# Reading a Minibinder's Interface with Geranylgeranyl Reductase

The binder covers a patch of bacterial geranylgeranyl reductase where strands present small, mostly nonpolar residues. Histidine-bearing and glycine-bearing loops border the patch, along with the start of a helix that offers an arginine and a serine.

Target sequence: MEQCEVLIVGAGPAGATCARVLAHWGISVVLMDRDQFPRDKPCAGWITPSVLETLRIDPAQYRRGRELQEIRQFHAGLMFGRQNRFDFGTTVSYAIRRREFDHYLLLHNKSRTILGEEVRSLERTPDGWLVNGRIRARLVVGAGGHHCPVARVLGAKPAQEEPIAAVVAEFQLDPGELANSPLAPGHTSLSFLEDVKGYGWLVRKGTTLNVGLGVLGGAELRSRLAAYLEHLRKCGALPGTAELPFKGHAYLPFRAGNGRRIVGDRALVIGDAAGLAYPESGEGILPAIESAILAAQAILCASSDYRPRWLEPYATAVAERFAVAAGPVHRLGLPAPVQRLGTRLLLGNSWLTRHLVLDRWFLHREQRPLVPRALPE

Starting binder: MKIDEDYKNEEELSKVVREAAREYAAEKGKELSEEEVEDFLYAFLIFYDAGMPPDSFDEFAKRVLGI

This is the structural model for those sequences.
């Protein structure tokens, strides 16, 4: 019978980060994932510079065999309307490929790692959990995204959740497509739906192109995607008529006061399993990393007593850290025609687009990075 | 109608979901076009595959179809 102090379900950015911090401080950790790594993950793949800083990743070392595309500008506007270019004069974001980013994070983890085995059972024991009938743990951490069995056991779903459905294709441009592409490496565009239910994106990462669309509730997602792709092809941004390898993804954006339980008896959840994606952008990587760090700190301070009262500081820290991420538009409850007019006015004004949409909602430039005292270099 | 049953292939699940969407709309006095049915199915399968199957088909249909 294998034993550990903490078992982490999910080896993506949240789980790998949590495991790295705990193992550095001498906690016996088992990290599990149903997939072998490297593996694909549907995602636009952009990250703020604070992600690299928080994780203490040297950009030059990361680039050895991996894409780290600097983003210095955004194009933004209504999906079928005029797109405005916003130049920042410096790198304000990076685009990565999740396959290699997630694997990089996992390789920097020193914990016992079990890949290719799904967590299929979680049974309570007097001192914690029995996982898959063969691993005893005192605490389980759910980092398995929206499939996470720990989140399910916690009953971590509020009654009235509004999920977002997204579809993403990421593919290599061939030599002919590269020669004819009007897009430079680092090209990033955001095309917003008038009903404020979502946006499409297009990102050029070196010689790779990433295109996608995310819509609240998945409303008309298939037909909206088809219209978006046709538009991009007509303006020359996408090559030809070839079928693109779209993959679906879903997530629950964070909403303050949503009643979601992220802590239970000898259990907690982080990242997408805790529903921490930013409401306006849908970004989940930074919240995954930050919640992982906050969870690891709470676990260390609990001193092996994982009853809910000693884990609750994690829930408090999450609420405090992510309270400002809640978007105001969804809370107003305005009629659809008023929302459409407001969106047109917002995106028709370059100052509002730059400072509210880009700087605040997508780039989080006013948010101070979490200072990780526990992470080793 | 309950869609949370364990299905062995997506073709069988897709047939059940399409039928359920049309039945839901008919109870509201609406007839769905083929495009609307396929849009509904596309969204449903994304959430289903992501581990977010709806607790209530009617609540999901109300949210996605707006009726």

The binder, 67 residues long, docks mainly through its second helix. Its Y42, I46 and F47 lie over the target's strands, D39 meets target R222 and S223, and M52 reaches in from the following loop. All mutations are in the binder, and residues numbered above 67 belong to the target. Each candidate is built from the best design so far and compared with it.

Every structure and binding outcome here is a computer prediction, not a measurement.

## F47Q and M52H

Q: Do F47Q and M52H push affinity up or down?

A: Far down, by prediction. Binder F47 rests on target P163, I164, A165, G217 and A250, while M52 lies against H146, P163, A250, Y251 and L252. Polar replacements probably suit this greasy surface poorly, though the candidate has no reliable pose to confirm it.

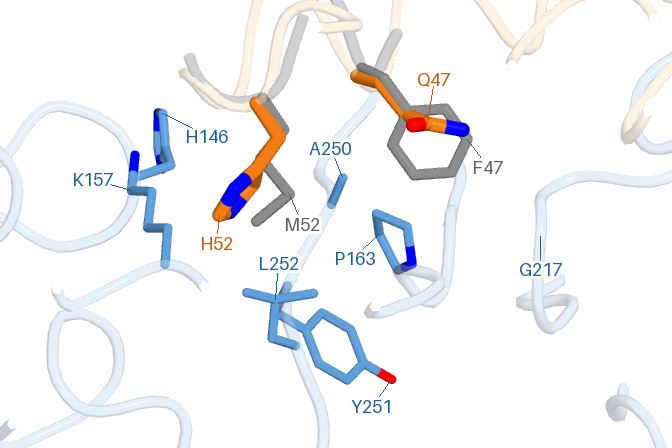
M52H and F47Q near target H146, P163 and A250, with old side chains gray, new ones orange and target residues blue. Here and below, any dashes link polar atoms that lie close in one sampled model; a bond that most other predictions lack is treated as absent in the text.

## D39S and A50F

Q: Make a call on D39S with A50F: keep, cut or indifferent?

A: Cut; predicted binding worsens greatly. Binder D39 forms a salt bridge with target R222 and hydrogen-bonds to S223, while A50 sits against target A250. Serine gives up the charge and phenylalanine may be too bulky, but no dependable structure emerges.

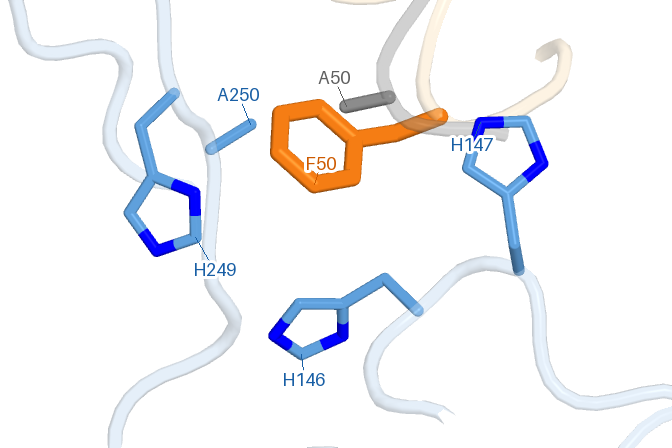
A50F laid onto the earlier design's pose, beside target H147, H249 and A250.

## E35Y and D55Q

Q: Does the candidate with E35Y and D55Q bind more tightly or more loosely than the best design so far?

A: More loosely, as modelled. Binder E35 only grazes target R222 and S223, while loop residue D55 pairs with target K157. The new placement is uncertain, but removing acids near basic residues plausibly costs electrostatic attraction.

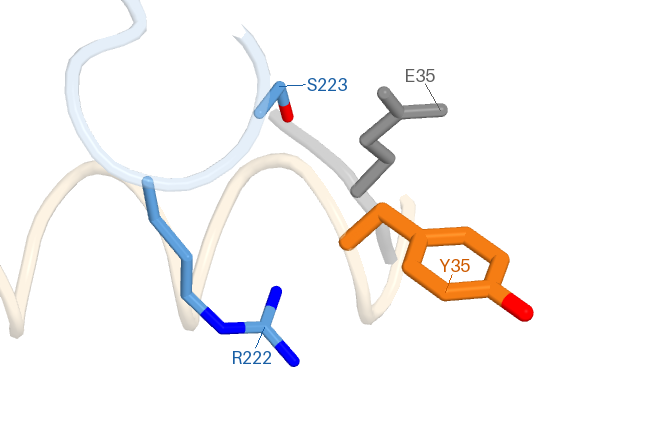
E35Y beside target R222 and S223.

## D39L and I46L

Q: What affinity change is expected from D39L with I46L?

A: A large decrease. Leucine cannot reproduce D39's polar bonds to target R222 and S223, and it branches differently from I46, which fits against target A165 and G248. Either change could matter, and there is no trustworthy pose to inspect.

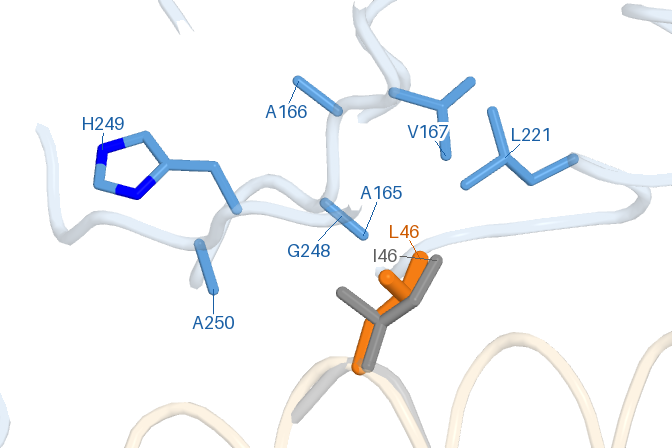
I46L laid onto the earlier design's pose, near target A165, V167 and G248.

## E38I and Y42N

Q: In your opinion, do E38I and Y42N raise or lower affinity?

A: They lower predicted affinity sharply. Binder E38 leans on target R222, and the Y42 ring covers V167, L221 and R222. Small, polar asparagine probably cannot replace that ring, although this candidate cannot be placed with confidence.

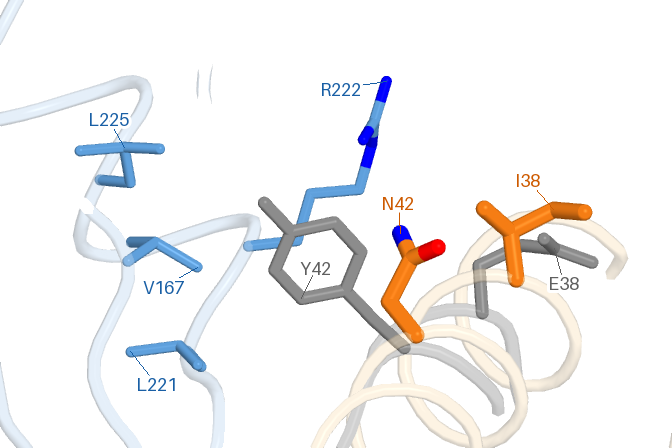
Y42N and E38I near target V167, L221 and R222.

## Y42L and F47E

Q: Keep, cut or indifferent: what is your call on Y42L with F47E?

A: Cut; computed binding is much weaker. Both aromatic rings over the target's strands disappear, and no convincing pose remains. Burying glutamate near target P163 and A165 is likely costly, and leucine may cover V167 less fully.

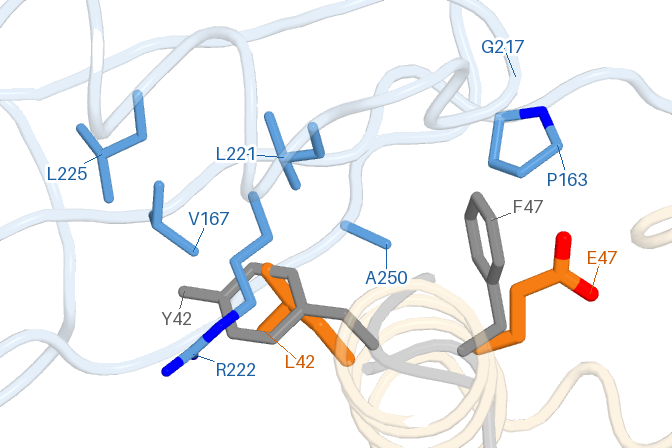
F47E and Y42L near target P163, V167, L221 and A250.

## P53L

Q: Would you expect P53L to bind more tightly or more loosely?

A: More tightly, the prediction says, so it becomes the best design so far. Proline in this binder loop only brushes target K157, and leucine makes no lasting target contact. Elsewhere, binder E35 gains a hydrogen bond to target S223. Local contacts do not explain the gain; removing proline may let the loop settle differently.

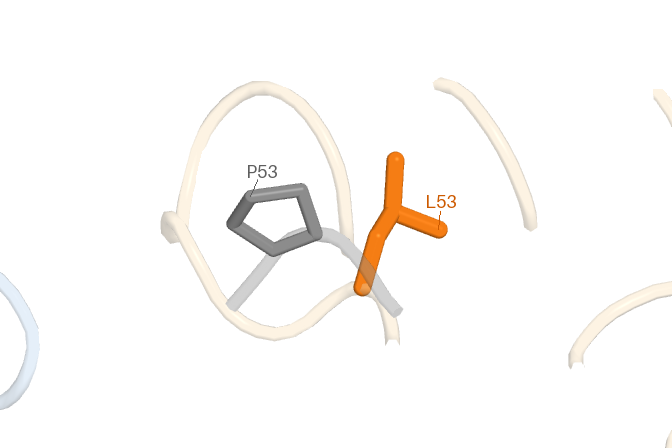
P53L, with no target residue close enough to be drawn.

## D39S

Q: What is the expected affinity change for D39S alone?

A: A large decrease. Serine hydrogen-bonds to the backbone of target L221 and R222, but the R222 salt bridge and the bonds to S223 vanish, including that from binder E35. This single mutation isolates position 39, suggesting that aspartate's charge and reach suit the start of the target helix.

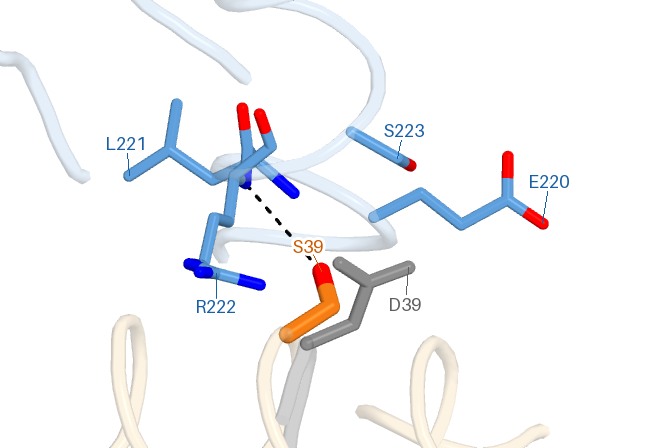
D39S beside target E220, L221, R222 and S223.

## Y42F and A50D

Q: Which way do Y42F and A50D move affinity?

A: Up, by prediction, and both are carried forward with P53L. F42 retains the ring's contacts with target V167, L221 and R222. D50 keeps alanine's contacts and adds hydrogen bonds to target H249 and the A250 backbone, while the binder's G51 backbone regains its bond to H147. The added polar bonds may help, as may shedding a hydroxyl near nonpolar residues; neither mutation is tested alone.

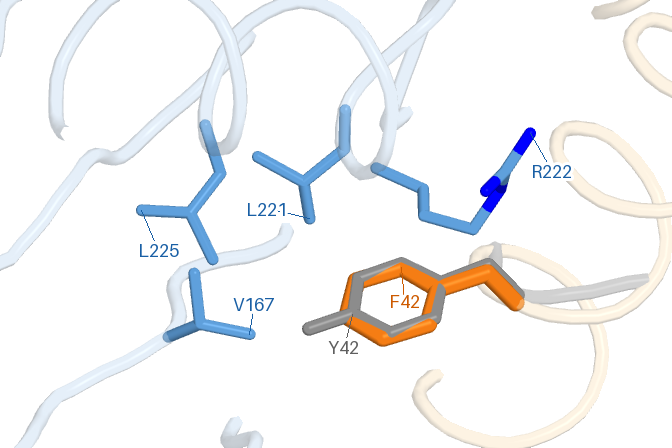
Y42F among target V167, L221, R222 and L225.

## E38P and M52I

Q: Should E38P with M52I be kept, cut or treated as indifferent?

A: Cut; modelled binding worsens. P38 still touches target R222, and I52 meets the same residues as methionine, so the contacts leave the loss unexplained. Proline may strain the binder's second helix, or branched isoleucine may fit less snugly.

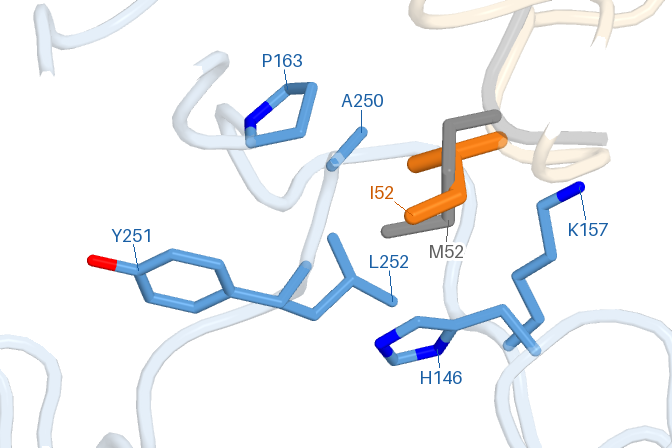
M52I near target H146, P163, Y251 and L252.

## F42Y and D50N

Q: With F42Y and D50N, is binding tighter or looser than in the best design so far?

A: Looser, as computed. Y42 has the same partners as F42. N50 keeps the bond to the target's A250 backbone but rests against H249 without hydrogen-bonding to it. The lost charge, the restored hydroxyl or both could be responsible.

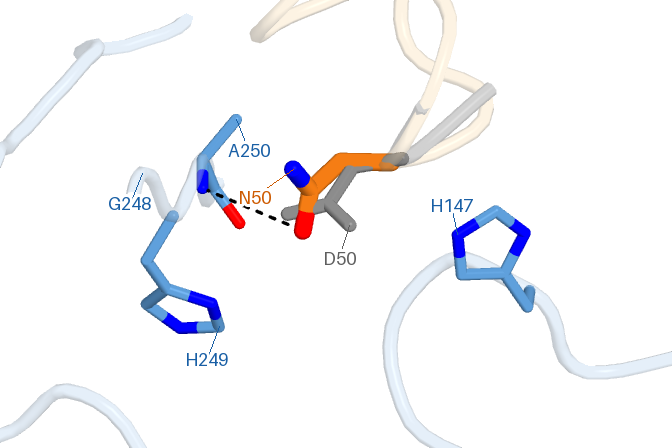
D50N beside target H147, H249 and A250.

## F47Y and R63P

Q: What change in affinity should F47Y with R63P bring?

A: A predicted decrease. Y47 hydrogen-bonds to the backbone of target P163 and G217 but loses contact with I164, G218 and A250, and binder D50 stops packing against A250. In the third helix, R63 skims target E162 and P163, whereas proline makes no stable contact. Poorer packing or a disrupted helix may outweigh the new bonds.

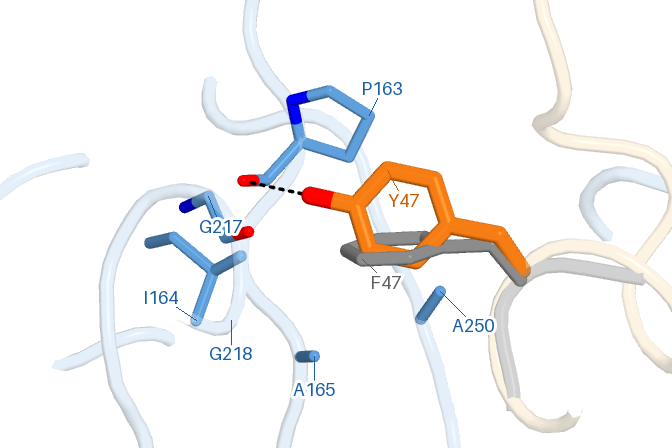
F47Y near target P163, I164, G217 and A250.

## D50S and R63N

Q: Do D50S and R63N send affinity up or down?

A: Steeply down, in the prediction. S50 still engages target A250 but loses the hydrogen bonds to H147 and H249, and binder F47 slips off target I164. Position 63 remains peripheral, with asparagine just grazing target E162. The contacts point toward position 50, though R63N cannot be excluded.

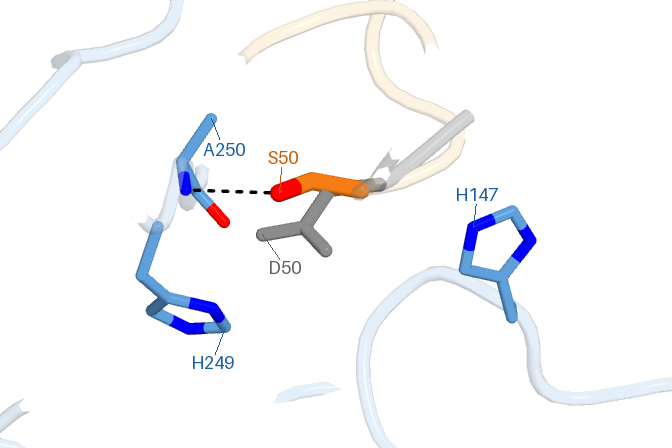
D50S beside target H147, H249 and A250.

## E35D and D50N

Q: Give a verdict on E35D with D50N: keep, cut or indifferent?

A: Indifferent; predicted binding is about flat, and the pair is not adopted. D35 trades glutamate's hydrogen bonds with target R222 and S223 for a salt bridge to R222. N50 loses the bonds to target H147 and H249. A gain may offset a loss, or both changes may matter little.

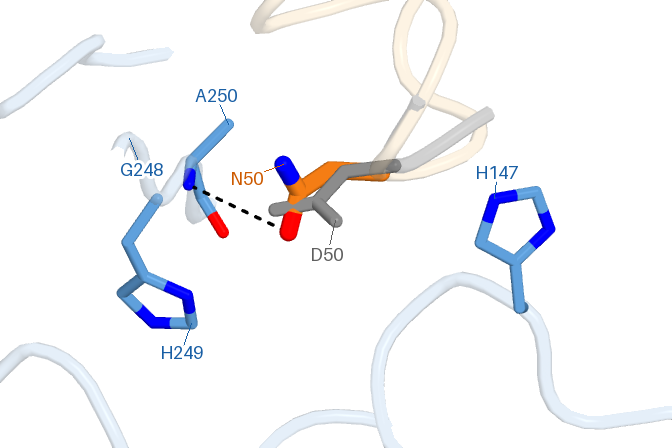
D50N near target H147, G248, H249 and A250.

## D39W

Q: Does D39W make the binder hold more tightly or more loosely?

A: Far more loosely, as modelled. Tryptophan lies against target R222, L225 and F246, giving up aspartate's salt bridge and hydrogen bonds, and the binder shifts. New contacts form, such as binder F42 with target K247, but F42 leaves L221, and binder E35 and E38 lose their hold on R222. Bulk seems a poor substitute for this polar anchor.

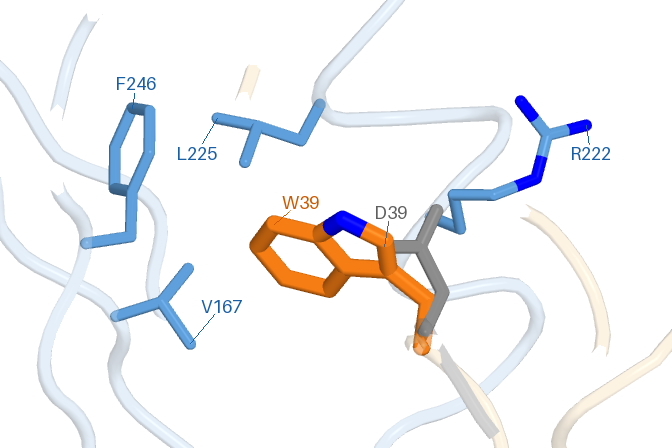
D39W with the old binder laid onto the new pose, near target R222, L225 and F246.

## E35D and V64N

Q: What is the expected effect of E35D and V64N on affinity?

A: An increase, and both are kept. D35 forms a salt bridge with target R222 and retains its backbone hydrogen bond there, though the S223 bond goes. In the third helix, V64 hardly reaches target G217, whereas N64 hydrogen-bonds to its backbone. Either new interaction could contribute.

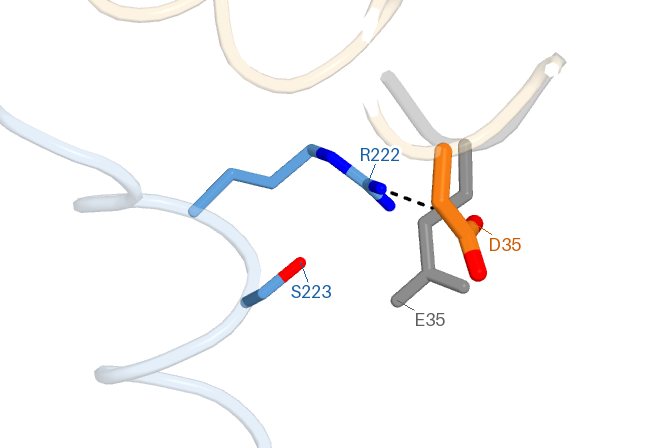
E35D beside target R222 and S223.

## What this target wants from a binder

The best design overall carries E35D, Y42F, A50D, P53L and V64N. It has a confidently modelled interface and is predicted to bind far better than the starting binder.

Final sequence: MKIDEDYKNEEELSKVVREAAREYAAEKGKELSEDEVEDFLFAFLIFYDDGMLPDSFDEFAKRNLGI

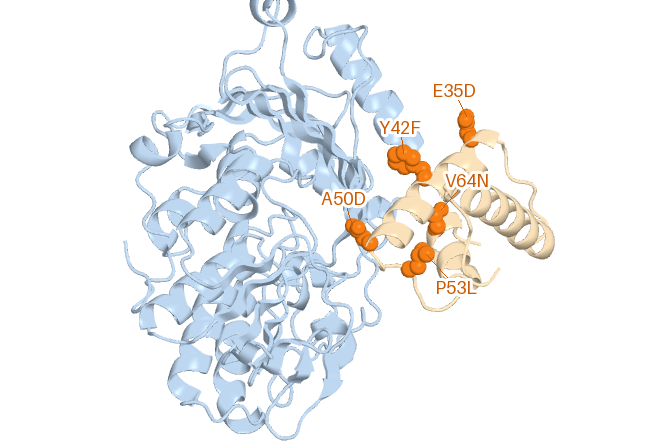
The whole final complex, with the target pale blue, the binder pale orange and side chains that differ from the start as orange spheres.

The predictions favor a nonpolar center with well-placed polar groups around it. In the center, binder F42, I46, F47 and M52 cover the target's strands and neighboring residues. At the target helix, the clearest preference is aspartate at binder position 39, facing R222 and S223, with D35 and E38 alongside.

Around the rim, the favored design puts aspartate at 50 near target H249 and A250, and asparagine at 64 against the G217 backbone, although each arrives with a partner mutation. Leucine at 53 improves predicted binding on its own, apparently indirectly.

The predictions argue against replacing D39 with either a small polar or a bulky side chain. Less directly, because the evidence comes from paired mutations, they discourage losing the rings at 42 and 47, adding polarity at 47 or 52, placing serine or phenylalanine at 50, and putting proline within the binder's helices.